A nanobody against ribosomal protein bS6

A tryptophan on one of the strands was the most distinctive residue of this site, with an aspartate and an arginine close by in the sequence. The target was the small ribosomal subunit protein bS6 from Desulfuromonas, and the binder was a nanobody of 125 residues. All the structures and binding effects here were computed estimates, and only experiments could confirm them.

Target sequence: MRTYETIYIVHPEIVGDGYQAIVEKFKGILEGLKANVLKVDEWGTRKLAYPVKKQGRGTYVLMAYEAAADVIAELERRMRINENVIKFQTVLLENGYQETVPAAGETEGAEDVEEEVEDNE

Starting nanobody: QVQLVESGGGSVQAGGSLRLSCAASGSISSYNVMGWFRQAPGKEREGVAALMTFFGPIYYADSVKGRFTVSLDNAKNTVYLQMNSLKPEDTALYYCAARKSYGRRFLSESSYAYWGQGTQVTVSA

We count residues sequentially along each chain, without antibody numbering. At the start, the binder's CDR2 laid M52, F54 and F55 over a patch that included the target's I7, W43, Y60 and K87. From CDR3, Y102 rested on the target's I7, Q89 and V91, while R104 lay against W43 and formed a salt bridge with D41. Every substitution was in the nanobody, and each mutant was built on the running best and compared with it.

I58P/Y102L/R105G was evaluated for its effect on binding, and the prediction was neutral. In CDR3, leucine gave up the tyrosine's hydrogen bond to the target's Q89 but added packing on E5 and L62, while glycine no longer packed on the target's P102. In CDR2, proline made a backbone hydrogen bond with the target's G109. The pose shifted and the binder's F54 let go of I9 and Y60, so gains and losses may have cancelled. The starting design stayed.

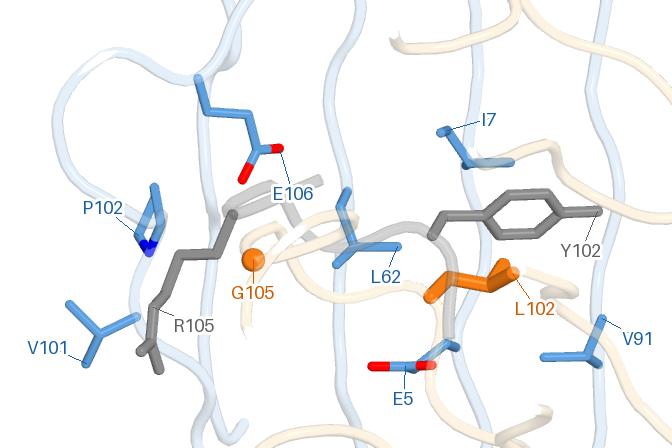
Y102L and R105G near the target's E5, I7, L62, V91 and P102, with old side chains gray, new ones orange and target residues blue. Only one of the repeated predictions is pictured each time, with dashes for its possible hydrogen bonds; the text goes by what most predictions agree on, which may be fewer bonds.

Given Y59G, the model expected essentially unaltered binding. This CDR2 tyrosine had only grazed the target's R46 and E115, and glycine made no lasting contact. Although the pose moved, there was apparently little to lose, and the substitution was not kept.

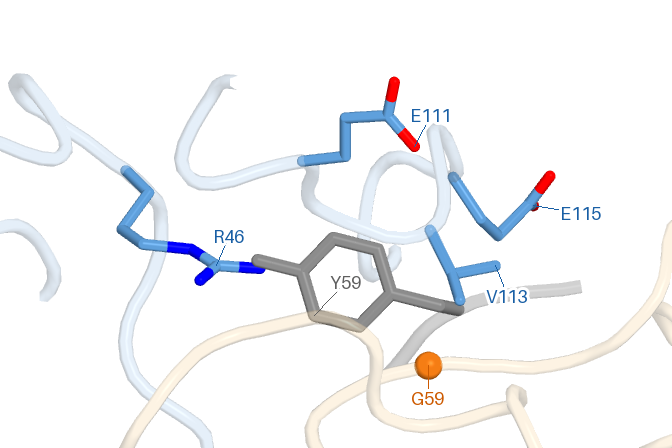
Y59G with the target's R46 and E115.

Incorporating S101R/Y102G/S110T was predicted to reduce affinity. In CDR3, the serine's hydrogen bond to the target's E5 disappeared, and arginine put a positive charge near the target's K39. Glycine kept the backbone bond to E5 but had no side chain to cover I7, Q89 and V91, and threonine added only glancing contact. Either repulsion or lost packing could have been responsible.

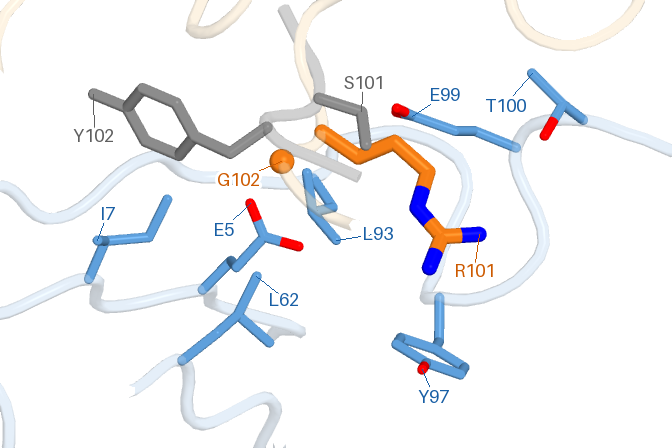
Y102G and S101R with the target's E5, I7, L62 and L93.

Next came N32Y, which appeared in the model to impair binding. The ring of this CDR1 tyrosine packed on the target's Q89 and V91, which asparagine had merely brushed, but the binder's S101 lost its hydrogen bond to E5. Extra bulk may therefore have cost a more useful polar contact.

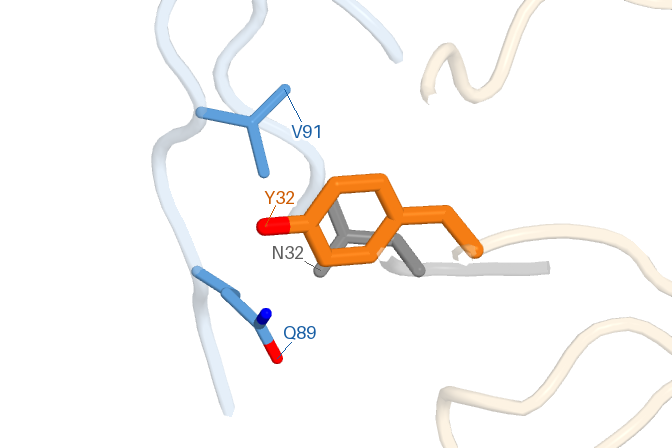
N32Y with the target's Q89 and V91.

In the Y102L/S108R/E109P mutant, the predicted association was stronger than in the running best. Leucine again kept the backbone bond to the target's E5 and packed on E5, I7, L62 and V91, a largely greasy surface suited to an aliphatic side chain. Further along CDR3, arginine only skimmed the target and proline made no steady contact. As the pose shifted, the binder's F55 gained packing on I7 and Y60, while F54 lost some of its hold. No single substitution could be credited, and all three were carried forward in the new running best.

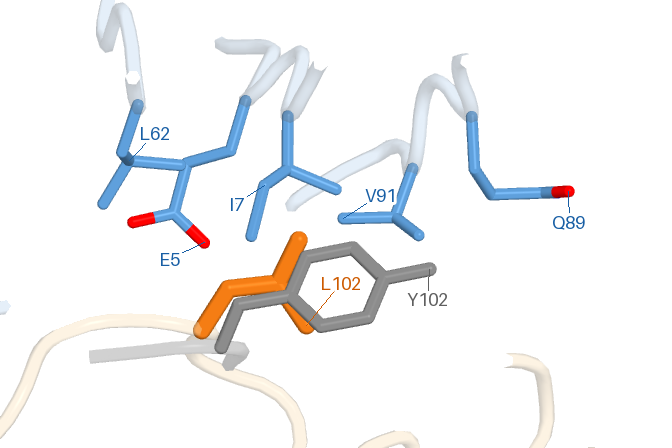
Y102L with the target's E5, I7, L62, Q89 and V91.

With M52L/R104A/R108T, the binder was expected to bind less readily. In CDR2, leucine still reached the target's W43 but no longer I7. In CDR3, alanine gave up both the salt bridge to D41 and the packing on W43, and threonine had no steady partner. New backbone hydrogen bonds elsewhere evidently did not compensate. The missing arginine at 104 was a plausible cause, though it was not tested alone.

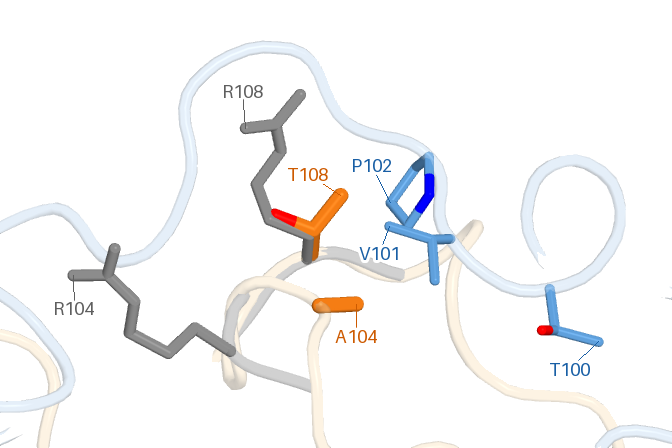
R104A and R108T with the target's T100, V101 and P102, the old binder laid onto the new pose.

R105G was evaluated alone, and the computed call was favorable. Removing this CDR3 arginine sacrificed a salt bridge with the target's E108, but the backbones of the binder's G105 and F106 now hydrogen bonded to the target's E106. The binder's R104 also gained a backbone bond to T100 and packing on P102. Glycine's small size and flexibility probably let the two chains settle together. The same substitution had brought no net gain alongside I58P and Y102L, so context seemed to matter. This mutant became the running best.

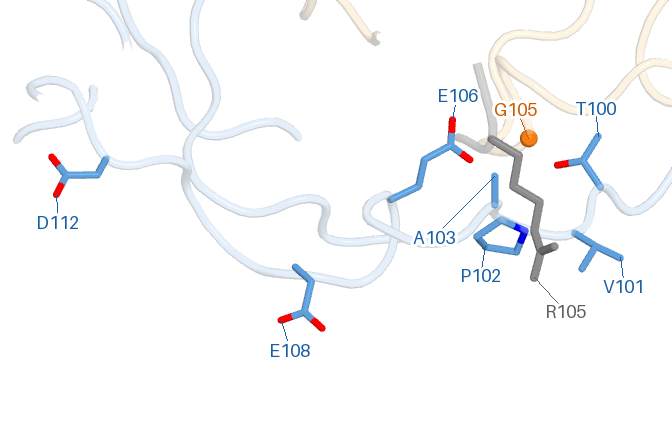
R105G with the target's T100, P102, E106 and E108.

Given F55L/L107Y/R108N, the model expected about the same binding. In CDR2, leucine held on to the target's I9, Y60 and K87 but lost I7, F88 and Q89. In CDR3, tyrosine added packing on the target's A103 and E106 and hydrogen bonds to the backbone of A103 and A104. Asparagine kept the arginine's bond to the backbone of V101 but not to P102. It looked like an even trade, and none of it was retained.

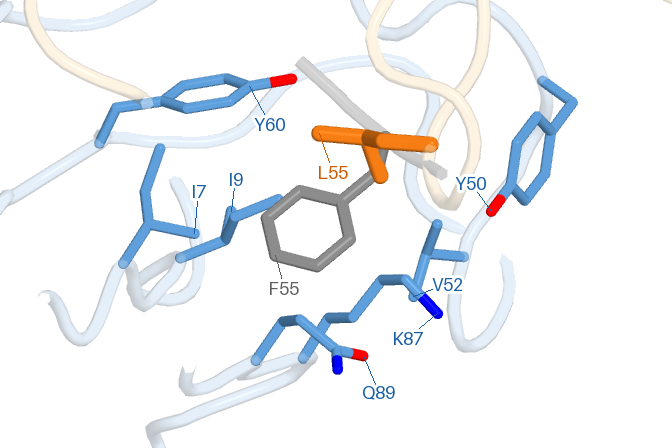
F55L with the target's I7, I9, Y60, K87 and Q89.

Incorporating L102T was predicted to reduce affinity sharply. Leucine had covered the target's E5, I7, L62 and V91, whereas with threonine the complex could not be placed reliably, leaving no new contacts to read. A short, polar side chain presumably filled this hydrophobic patch poorly, which was consistent with the earlier mutant carrying glycine here.

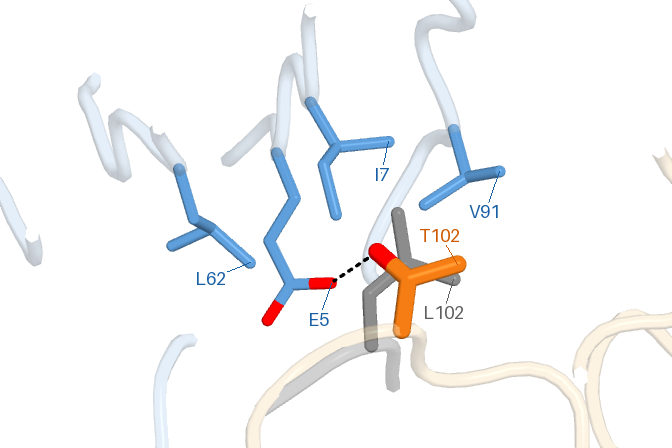
L102T with the target's E5, I7, L62 and V91.

The model then took up F54Y/Y59E/R104I, which appeared to impair binding severely. In CDR2, tyrosine lost the packing on the target's I7 but made a backbone bond to Y50, and glutamate formed a salt bridge with R46. Isoleucine still touched D41 and W43 but could not pair with the aspartate's charge. CDR3 also lost hydrogen bonds to the target's T100, V101 and E106, suggesting that the arginine had helped to organize this part of the interface.

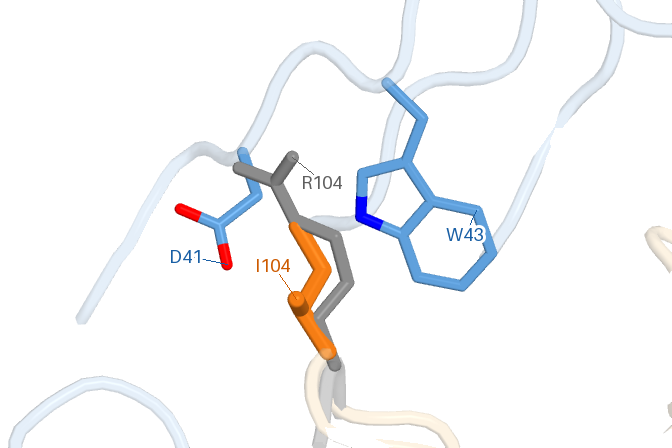
R104I with the target's D41 and W43, the old binder laid onto the new pose.

In the G56K/R104L/G105T mutant, the computed association was far weaker than in the running best, and no trustworthy pose emerged. The binder's G56 in CDR2 had made a backbone bond with the target's A49, and G105 one with E106. Side chains there might have obstructed a close approach, while leucine removed the charge that had paired with D41. These possibilities could not be separated.

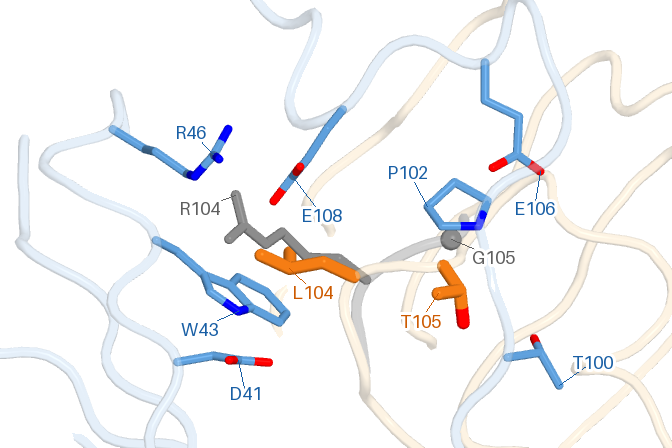
R104L and G105T with the target's D41, W43, T100 and E106.

With R99D, the binder was predicted to bind much less readily. This arginine at the start of CDR3 had hardly touched the target's T100, and aspartate made no steady contact, so its own contacts explained little. Yet the pose shifted, and the binder's R104 lost both D41 and W43. The arginine may have been supporting the loop's shape.

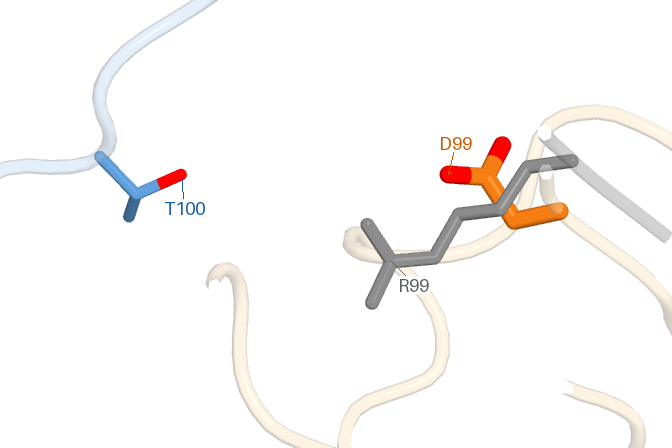
R99D with the target's T100.

P57D was evaluated next, and the predicted effect was favorable. The CDR2 proline had packed on the target's W43 and Y60. Aspartate gave up W43 but stayed against Y60 and hydrogen bonded to it, as suits a carboxylate beside a tyrosine hydroxyl. In the adjusted pose, the binder's F54 gained K87 and L102 gained Q89, although some packing elsewhere was lost. The new hydrogen bond was a likely contributor, and P57D joined the running best.

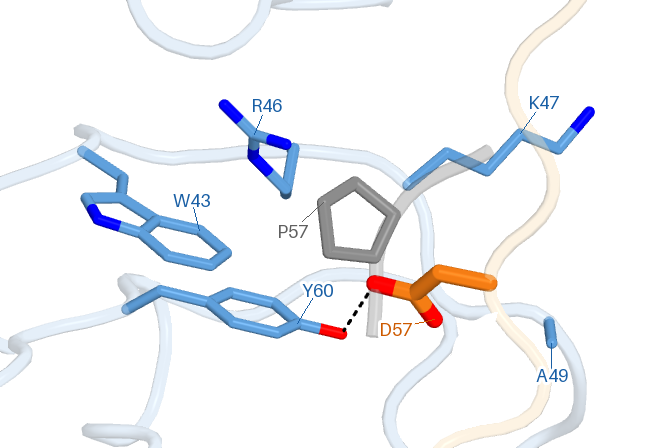
P57D with the target's W43, R46 and Y60.

Given R99P, the model expected greatly diminished binding. Proline had no steady target contact, but the binder's S101 lost its bond to E5 and L102 slipped off Q89 and V91, despite new hydrogen bonds elsewhere. Two very different replacements had now disturbed CDR3, strengthening the inference that its R99 helped to position the loop.

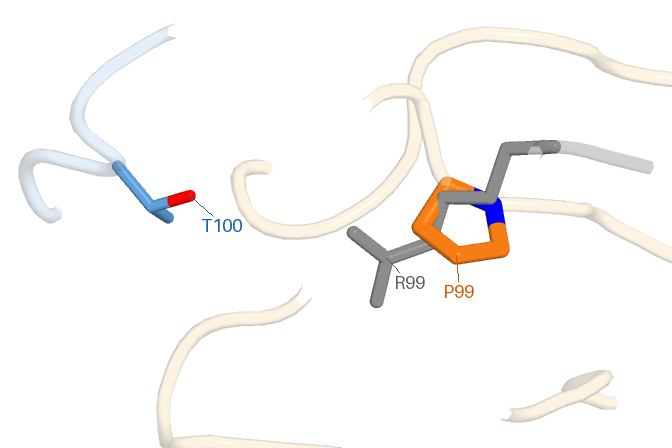
R99P with the target's T100.

Incorporating S101H/R104T/F106Y, all in CDR3, was predicted to reduce affinity greatly. Histidine packed on the target's L93 in place of the serine's hydrogen bond to E5. Threonine stayed on W43 but lost D41, T100 and P102, and tyrosine stayed on W43 but lost E106. Touching the tryptophan was apparently not enough without the surrounding polar contacts.

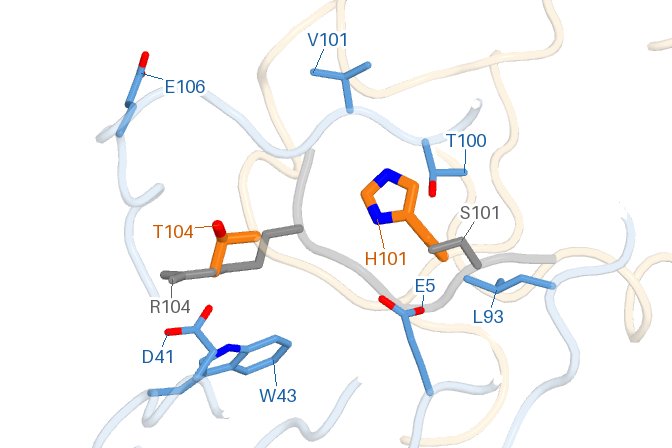
R104T and S101H with the target's E5, D41, W43 and L93.

Modeled together, M34V/D57P/R108Q appeared to impair binding severely. Neither residue at CDR1 position 34 had a steady target contact, though an effect within the nanobody was possible. The restored proline packed on the target's W43, R46 and Y60 without the hydrogen bond to Y60, and glutamine traded the arginine's bonds to the backbone of V101 and P102 for packing on A103. The reversal agreed with the earlier preference for aspartate, but could not take all the blame.

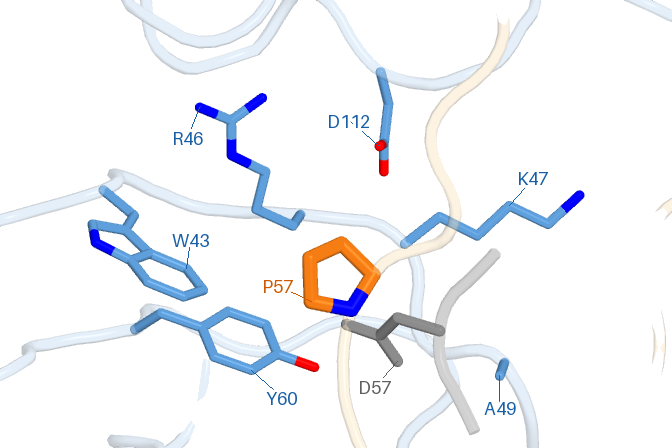
D57P with the target's W43, R46 and Y60.

In the N32S/F55E/L102M mutant, the predicted association was about as strong as in the running best. Serine loosened CDR1's contact with the target's V91. Glutamate left the phenylalanine's patch, forming a salt bridge with K87 and a hydrogen bond to the backbone of Y50, while the binder's F54 moved onto I7, I9 and Y60. Methionine preserved the leucine's contacts and added packing on E5 and T6. The neighboring ring seemed to cover for the one removed, and the running best stayed.

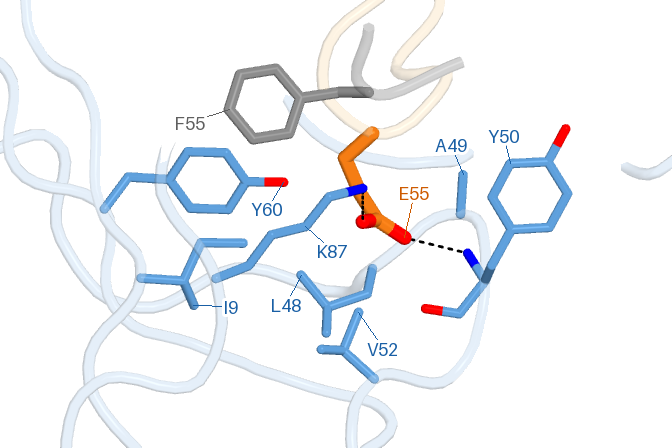
F55E with the target's L48, Y50 and K87.

The best design overall thus carried P57D/Y102L/R105G/S108R/E109P. It was predicted to bind far better than the start, with a confidently modeled interface.

Final nanobody: QVQLVESGGGSVQAGGSLRLSCAASGSISSYNVMGWFRQAPGKEREGVAALMTFFGDIYYADSVKGRFTVSLDNAKNTVYLQMNSLKPEDTALYYCAARKSLGRGFLRPSSYAYWGQGTQVTVSA

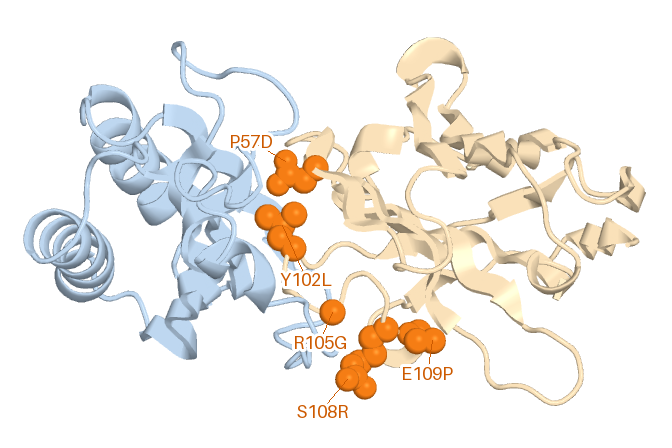
The whole final complex, with the target pale blue, the binder pale orange and side chains that differ from the start as orange spheres.

So what did this target want? In CDR3, the predictions favored a sizeable hydrophobic side chain at 102 over the target's I7 and V91, with leucine retained and tyrosine or methionine also workable. They favored serine at 101 to hydrogen bond with E5, and arginine at 104 to pair with D41 and lie on W43. Every mutant replacing that arginine fared worse, though always with other substitutions present. Glycine at 105, with F106 and R108, suited the target's stretch from T100 to E106 through backbone hydrogen bonds.

In CDR2, the predictions favored aspartate at 57 for the target's Y60, and hydrophobic cover from 54 and 55 across I7, I9 and Y60, with some freedom at 55. They argued against a small or polar residue at 102, tyrosine at 32, and aspartate or proline at 99, a position that hardly met the target yet seemed to hold the binding loop in place.